Q: The target is the bifunctional adenosylcobalamin biosynthesis protein: MTAFVSGGARSGKSAVAERLTLAWQQRRGGPRFYLATATASDSEMAARIERHRRERASGWTTREVPLALGKALAEVPAGATVLLDCLTLWASRALYEAGFDEEEGCAELAELLLDAGKRQIALVVVSNDLNEDLPPRDAETWRYLAFLQRLHRQLAMEADRVVEVVAGMAIEWKTDEEPAP

The starting design is a 93-residue minibinder: SKLVRKFKRIARKHFNAFLEGKQSNEDAVKVIVIIVKRAAQANGVPTGEVVKKAEKVLRKALKKYHKAGGGSKDGLDIDKLFAKFLEIVAEAQ

A model of the two together, with the target as the first chain:
């Protein structure tokens, strides 16, 4: 079971994704993992990682994500519940550290989703909505935004739940349950 | 039409949260405009002008609602607003 949680900066998306991960883990049992895509240049992500490491007694096991995303769950046991935070930063690392082209990057995401399904891992993936209203200023920015949008489309298509967070409010675009009229 | 009912249902939930006082004017505008933006994207329609027009329509309706006293069950016609949003999306096709 996979959820895609997106939102802008300061939208509250991390809190929504954490609550969803906790709710899933409490229902399913098993261990709960926080997989971080931190880089040294992202102080907000670094703070989230440090908070999760200090909260180890709260039942979170914190791991750093490898550049080969298809191997991100290699040490996560079957039946676990996993929060991947965040796809935005991984996409940057895939292009600029790992040297993946866009096809290779999408294949890494596909392998992650396939592994989660095979091993009954509940996976919550967090990503940022980048501003789509302003044209990028250079070709590298265009390439990165196009790649990220492609990853987001793949997740929205394959996930069982799709949630967009705006002003602290969760907009549920895709859910396992139909709401009453 | 299945997709239209989905967007309408989602939008109504967030309009109702605003009417119940659970959201500020500005937060309600942000949420509803994003819902319209996603409807435009789902129809393959460019979003820039759709977002601008939808925001204008919504802010005008909220101004009128507050002028009429605010908090009234009669002050904001969600179905009429949604119909206008769908017209904006259709005209941009």
């Amino acid at each position: 079971m996979t959820a895609f949680v997106s939102g802008g900066a300061r939208s509250g998306k991390s809190a929504v994704a954490e609550r969803l991960t906790l709710a899933w883990q409490q229902r399913r049992g098993g261990p709960r993992f926080y997989l971080a895509t931190a880089t040294a240049s992202d102080s907000e992500m670094a703070a989230r990682i440090e908070r999760h490491r200090r909260e180890r007694a709260s039942g979170w096991t914190t791991r750093e994500v490898p550049l080969a995303l298809g191997k991100a769950l290699a040490e996560v046991p079957a039946g676990a519940t996993v929060l991947l935070d965040c796809l935005t930063l991984w996409a940057s690392r895939a292009l600029y550290e790992a040297g993946f082209d866009e096809e290779e990057g999408c294949a890494e995401l596909a392998e992650l989703l396939l592994d989660a399904g095979k091993r009954q891992i509940a996976l919550v993936v967090v990503s940022n909505d980048l501003n789509e209203d302003l044209p990028p200023r250079d070709a590298e920015t265009w390439r990165y935004l196009a790649f990220l949008q492609r990853l987001h489309r793949q997740l929205a298509m394959e996930a069982d739940r799709v949630v967009e967070v705006v002003a602290g409010m969760a907009i549920e675009w895709k859910t396992d349950e139909e709401p009453a009229p | 039409s299945k997709l239209v009912r989905k967007f309408k249902r989602i939008a109504r939930k967030h309009f109702n949260a605003f009417l119940e006082g659970k959201q500020s004017n500005e937060d309600a505008v942000k949420v509803i405009v994003i819902i319209v933006k996603r409807a435009a994207q789902a129809n393959g329609v460019p979003t820039g002008e759709v977002v601008k027009k939808a925001e204008k329509v919504l802010r005008k309706a909220l101004k009128k609602y507050h002028k009429a006293g605010g908090g009234s069950k009669d002050g904001l016609d969600i179905d009429k607003l949604f119909a206008k949003f769908l017209e904006i999306v259709a005209e941009a096709q």

Where do they meet?

A: Mainly on target strands carrying the hydrophobic V166, M169, I171 and W173, beside the acidic D129, E132, D133 and E164. Binder helices 1 and 2 cover this site. Every residue numbered above 93 is the target's, and every mutation is in the binder. All structures and binding outcomes here are computed, not measured.

Q: With the starting design as the reference, should I prioritize K6W/I35M/Q41N?

A: No, predicted binding falls sharply. In the reference, K6 hydrogen-bonds to the backbone of target W173, I35 rests against I171 and W173, and Q41 hydrogen-bonds to E132. The variant has no reliable modelled placement, so the blame cannot be divided.

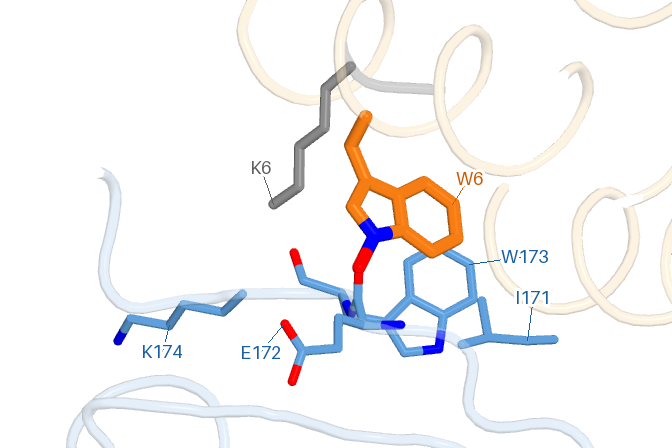
K6W near target I171, E172, W173 and K174, with the old side chain gray, the new one orange and target residues blue. In every panel, a dashed line is a polar contact in that particular model; the text follows the consensus of the predictions, so the two can differ.

Q: Does R9V/K30V improve the fit?

A: No, predicted binding is about unchanged, so the reference stays. V9 lies against target P179, which R9 only grazes, and position 30 skims V166 either way. These peripheral contacts seem to matter little.

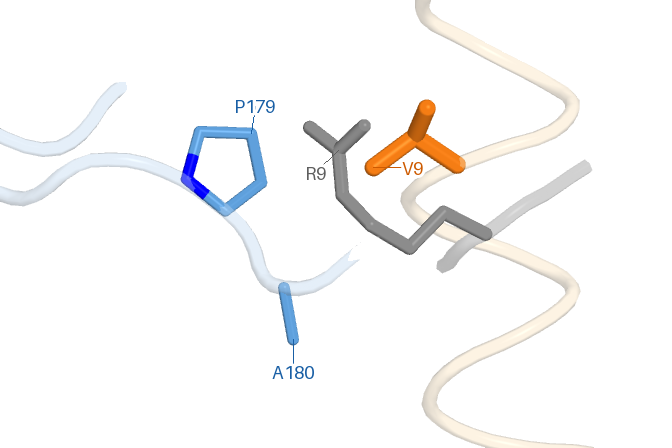
R9V near target P179 and A180.

Q: Rate R9M/I34T/I35F as positive, negative or null for affinity.

A: Strongly negative, as predicted. The step alters I34, which sits on target V166, and I35, which sits on I171 and W173, along with the peripheral R9. Phenylalanine may be too bulky at 35, but without a credible bound structure that remains a guess.

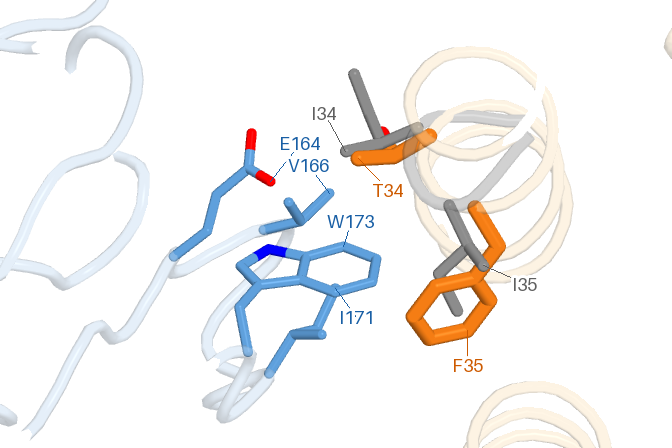
I34T and I35F near target E164, V166, I171 and W173.

Q: Should I worry about K6R/D27R?

A: Yes, binding is predicted to worsen. R6 loses the lysine's hydrogen bond to the target W173 backbone and only brushes that residue. Where D27 rests on A167, R27 hydrogen-bonds to its backbone and reaches M169. The loss at 6 may outweigh these additions.

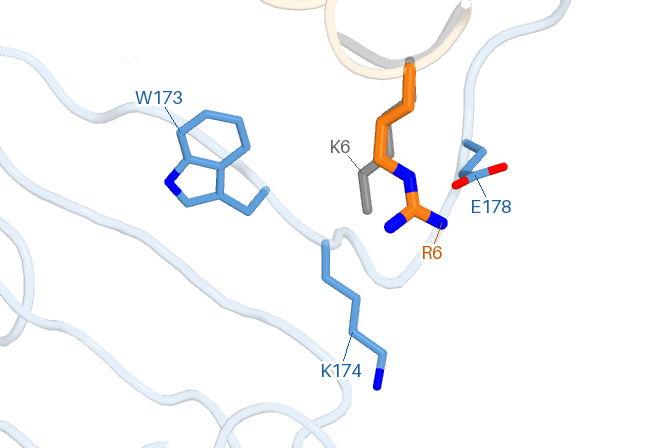
K6R near target W173, K174 and E178.

Q: Does I34T alone deserve priority?

A: Yes, predicted binding rises, and this becomes the reference. Threonine keeps the helix 2 contact with target V166, and a smaller, polar side chain may suit a spot so near the acidic E164. The earlier drop with R9M/I34T/I35F therefore probably comes from its other mutations.

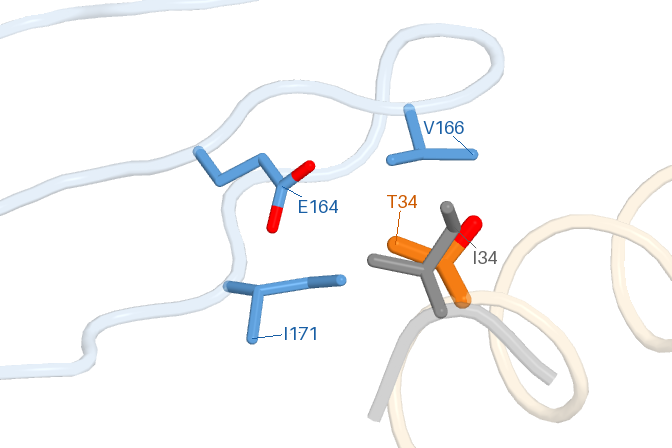
I34T near target E164, V166 and I171.

Q: Does T34H improve complementarity?

A: No, computed binding stays about level, and T34 is kept. Histidine retains target V166 and adds packing and a hydrogen bond with E164, for no net benefit. Either polar residue seems to suit this position.

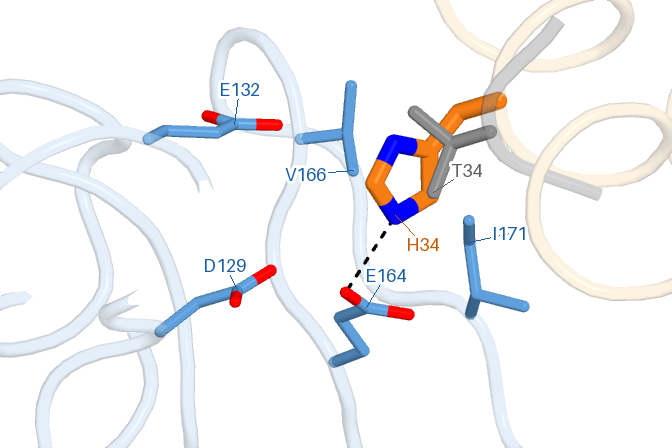
T34H near target D129, E132, E164, V166 and I171.

Q: How would you rate K6G/I10L?

A: Negative for predicted affinity, by a wide margin. L10 touches target W173 as I10 does, but G6 loses the hydrogen bond to its backbone. Glycine may also loosen helix 1, although neither mutation is isolated here.

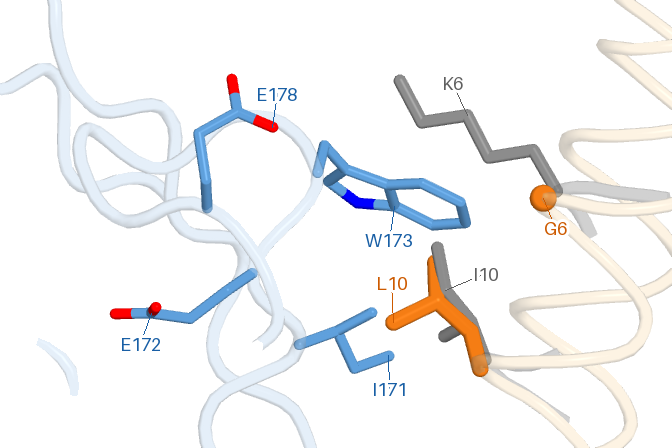
K6G and I10L near target I171, E172, W173 and E178.

Q: Is D27E/I35A/T47I cause for concern?

A: Yes, binding is predicted to be far worse, with no dependable docking arrangement. In the reference, D27 meets target A167, I35 meets I171 and W173, and T47 in helix 3 has no lasting contact. Alanine at 35 plausibly leaves a hydrophobic gap, though the other mutations may contribute.

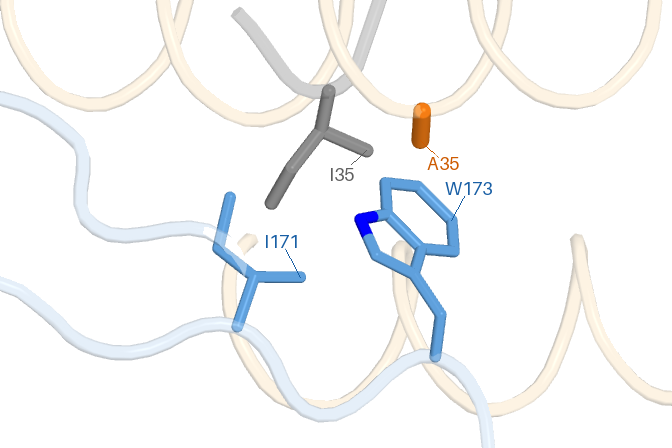
I35A near target I171 and W173.

Q: Should V31A be high among the binders to make?

A: No, expected binding drops steeply, and the binder's placement becomes uncertain. V31 in helix 2 nestles among target V166, M169 and I171. This mutation stands alone, so the loss is its own; alanine is probably too short to fill that space.

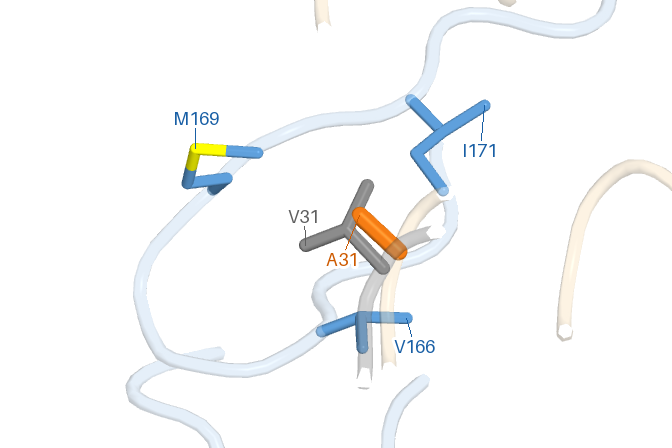
V31A near target V166, M169 and I171.

Q: Does F82L/K84E make a better match for the target?

A: Yes, predicted binding improves, and the reference becomes I34T/F82L/K84E. Both positions lie in helix 4 and make no consistent target contact before or after, so the contacts do not explain the gain.

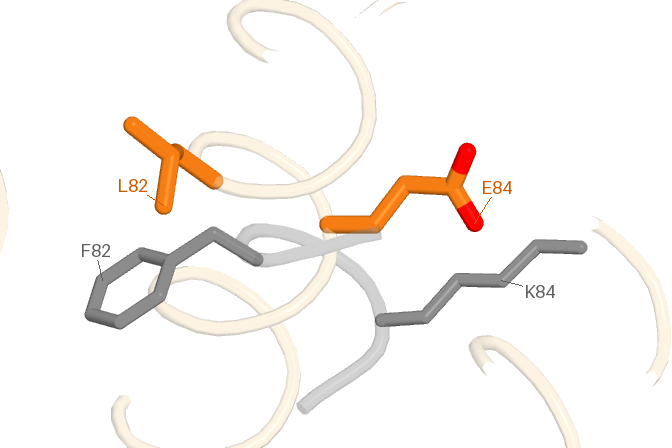
F82L and K84E, with no target residue close enough to draw.

Q: Is H14V/V31I/R38W positive, negative or null?

A: Heavily negative in the prediction, with no trustworthy complex. In the reference, H14 grazes target A170 and I171, V31 fills its hydrophobic spot, and R38 forms a salt bridge with E164 while lying against W173. Tryptophan cannot replace that charge, and isoleucine could crowd position 31, but the effects are entangled.

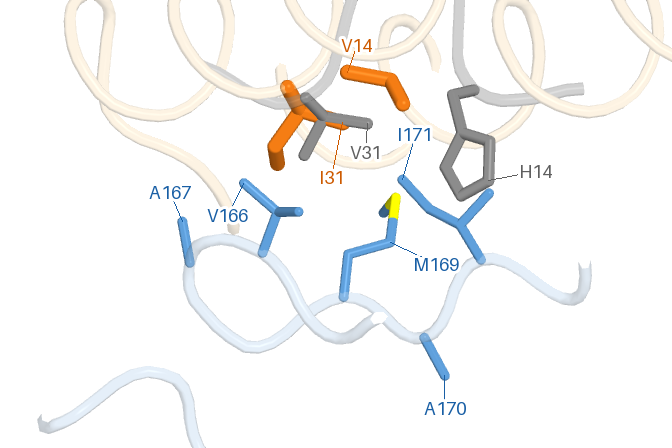
H14V and V31I near target V166, A167, M169, A170 and I171.

Q: Need I worry about R9F/I10V/R38L?

A: Yes, a large loss of binding is predicted, and no clear binding mode emerges. In this reference, R9 pairs with target E178 and R38 with E164, while I10 leans on W173. Removing those charges and shortening residue 10 could each cost something.

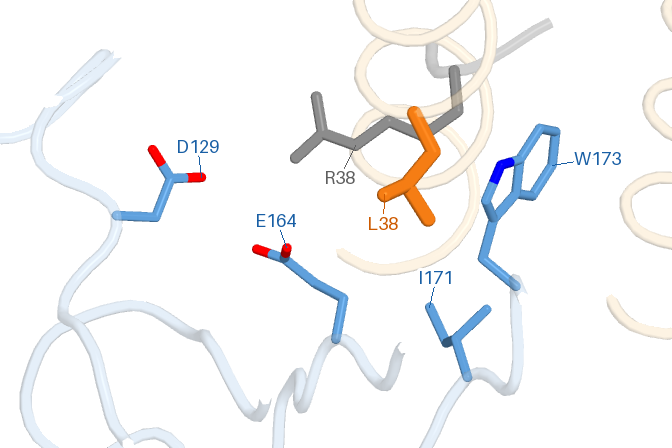
R38L near target D129, E164, I171 and W173.

Q: Would you prioritize I10W/R38K/T47K?

A: No, predicted binding falls a long way, and the bound geometry is unresolved. Lysine keeps the charge at 38 but lacks arginine's flat guanidinium group, which may help it engage target E164 and W173 together. Tryptophan at 10 could equally crowd W173. T47 has no regular contact to lose.

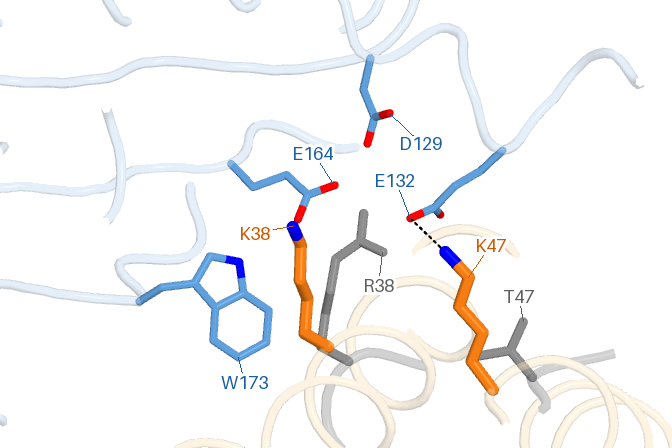
R38K and T47K with target D129, E132, E164 and W173.

Q: Does K22E/A28T improve the interface?

A: No, modelled binding worsens. Neither loop position 22 nor helix 2 position 28 holds a target contact in either design. Binder R38 even gains a salt bridge with E132, so the contacts leave the decline unexplained.

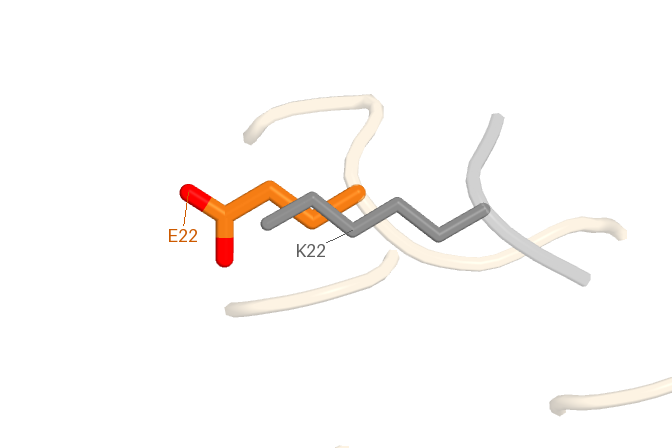
K22E, with no target residue close enough to draw.

Q: What is your rating for H14Y/A17W/K37W?

A: Negative, with a large predicted loss. Y14 trades light contact with target A170 and I171 for packing against M169, which W17 also newly reaches. W37 gives up the lysine's salt bridge with E132 and merely skims N131. The lost charge or crowding around M169 could be responsible.

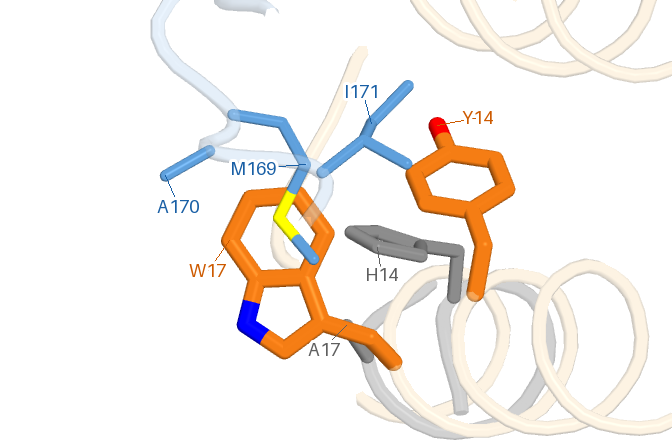
H14Y and A17W near target M169, A170 and I171.

Q: Should S24D concern me?

A: No, it is predicted to leave binding about where it is, and the reference stays. Neither serine nor aspartate at this loop position keeps in contact with the target.

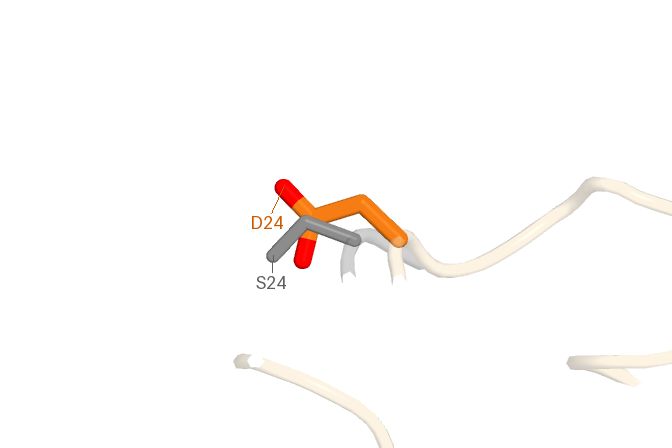
S24D, with no target residue close enough to draw.

Q: Is Q23M/A39F/V51A worth prioritizing?

A: Yes, predicted binding rises, and all three mutations join the reference. Loop residue 23 still touches target M169, and methionine may be a better hydrophobic partner than glutamine. Positions 39 in helix 2 and 51 in helix 3 stay off the interface but might adjust the binder's own packing. Elsewhere, R38 gains a salt bridge with E132, and F7 loses contact with W173. No single mutation can take the credit.

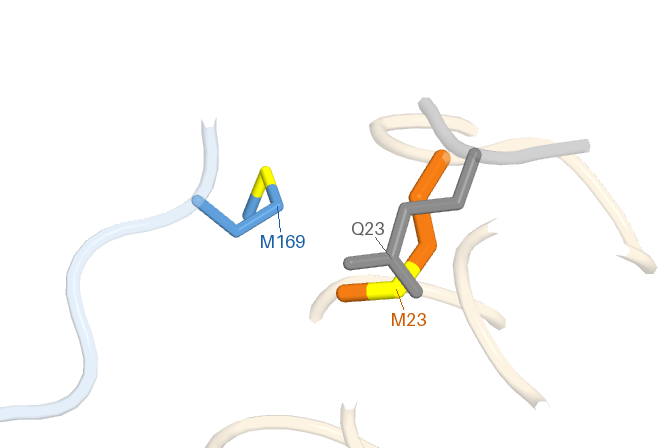
Q23M near target M169.

Q: Which design is best overall?

A: The one carrying Q23M/I34T/A39F/V51A/F82L/K84E. Its predicted binding is far better than the starting design's, and its interface is modelled with confidence.

Its sequence is: SKLVRKFKRIARKHFNAFLEGKMSNEDAVKVIVTIVKRFAQANGVPTGEVAKKAEKVLRKALKKYHKAGGGSKDGLDIDKLLAEFLEIVAEAQ

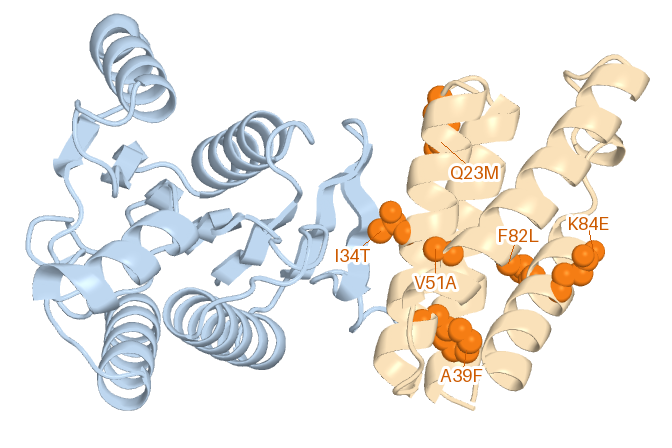
The whole final complex, with the target pale blue, the binder pale orange and side chains that differ from the start as orange spheres.

Q: What does this target want from a binder?

A: The predictions favor compact, branched hydrophobic side chains on helix 2: V31 against target V166, M169 and I171, and I35 against I171 and W173. Helix 1 adds I10 on W173, K6 hydrogen-bonded to that residue's backbone, and H14 on I171. Around these, they favor arginine at 38 to pair with target D129, E132 and E164, a polar residue such as threonine at 34, and possibly methionine at 23 beside M169.

They argue against shrinking V31 to alanine. Every step that replaces K6, I10, I35 or R38 also lowers predicted binding, so these are best kept, although each is only changed alongside other mutations. Avoid adding bulk or hydrogen bonds just to make more contact, since that does not reliably raise predicted affinity here.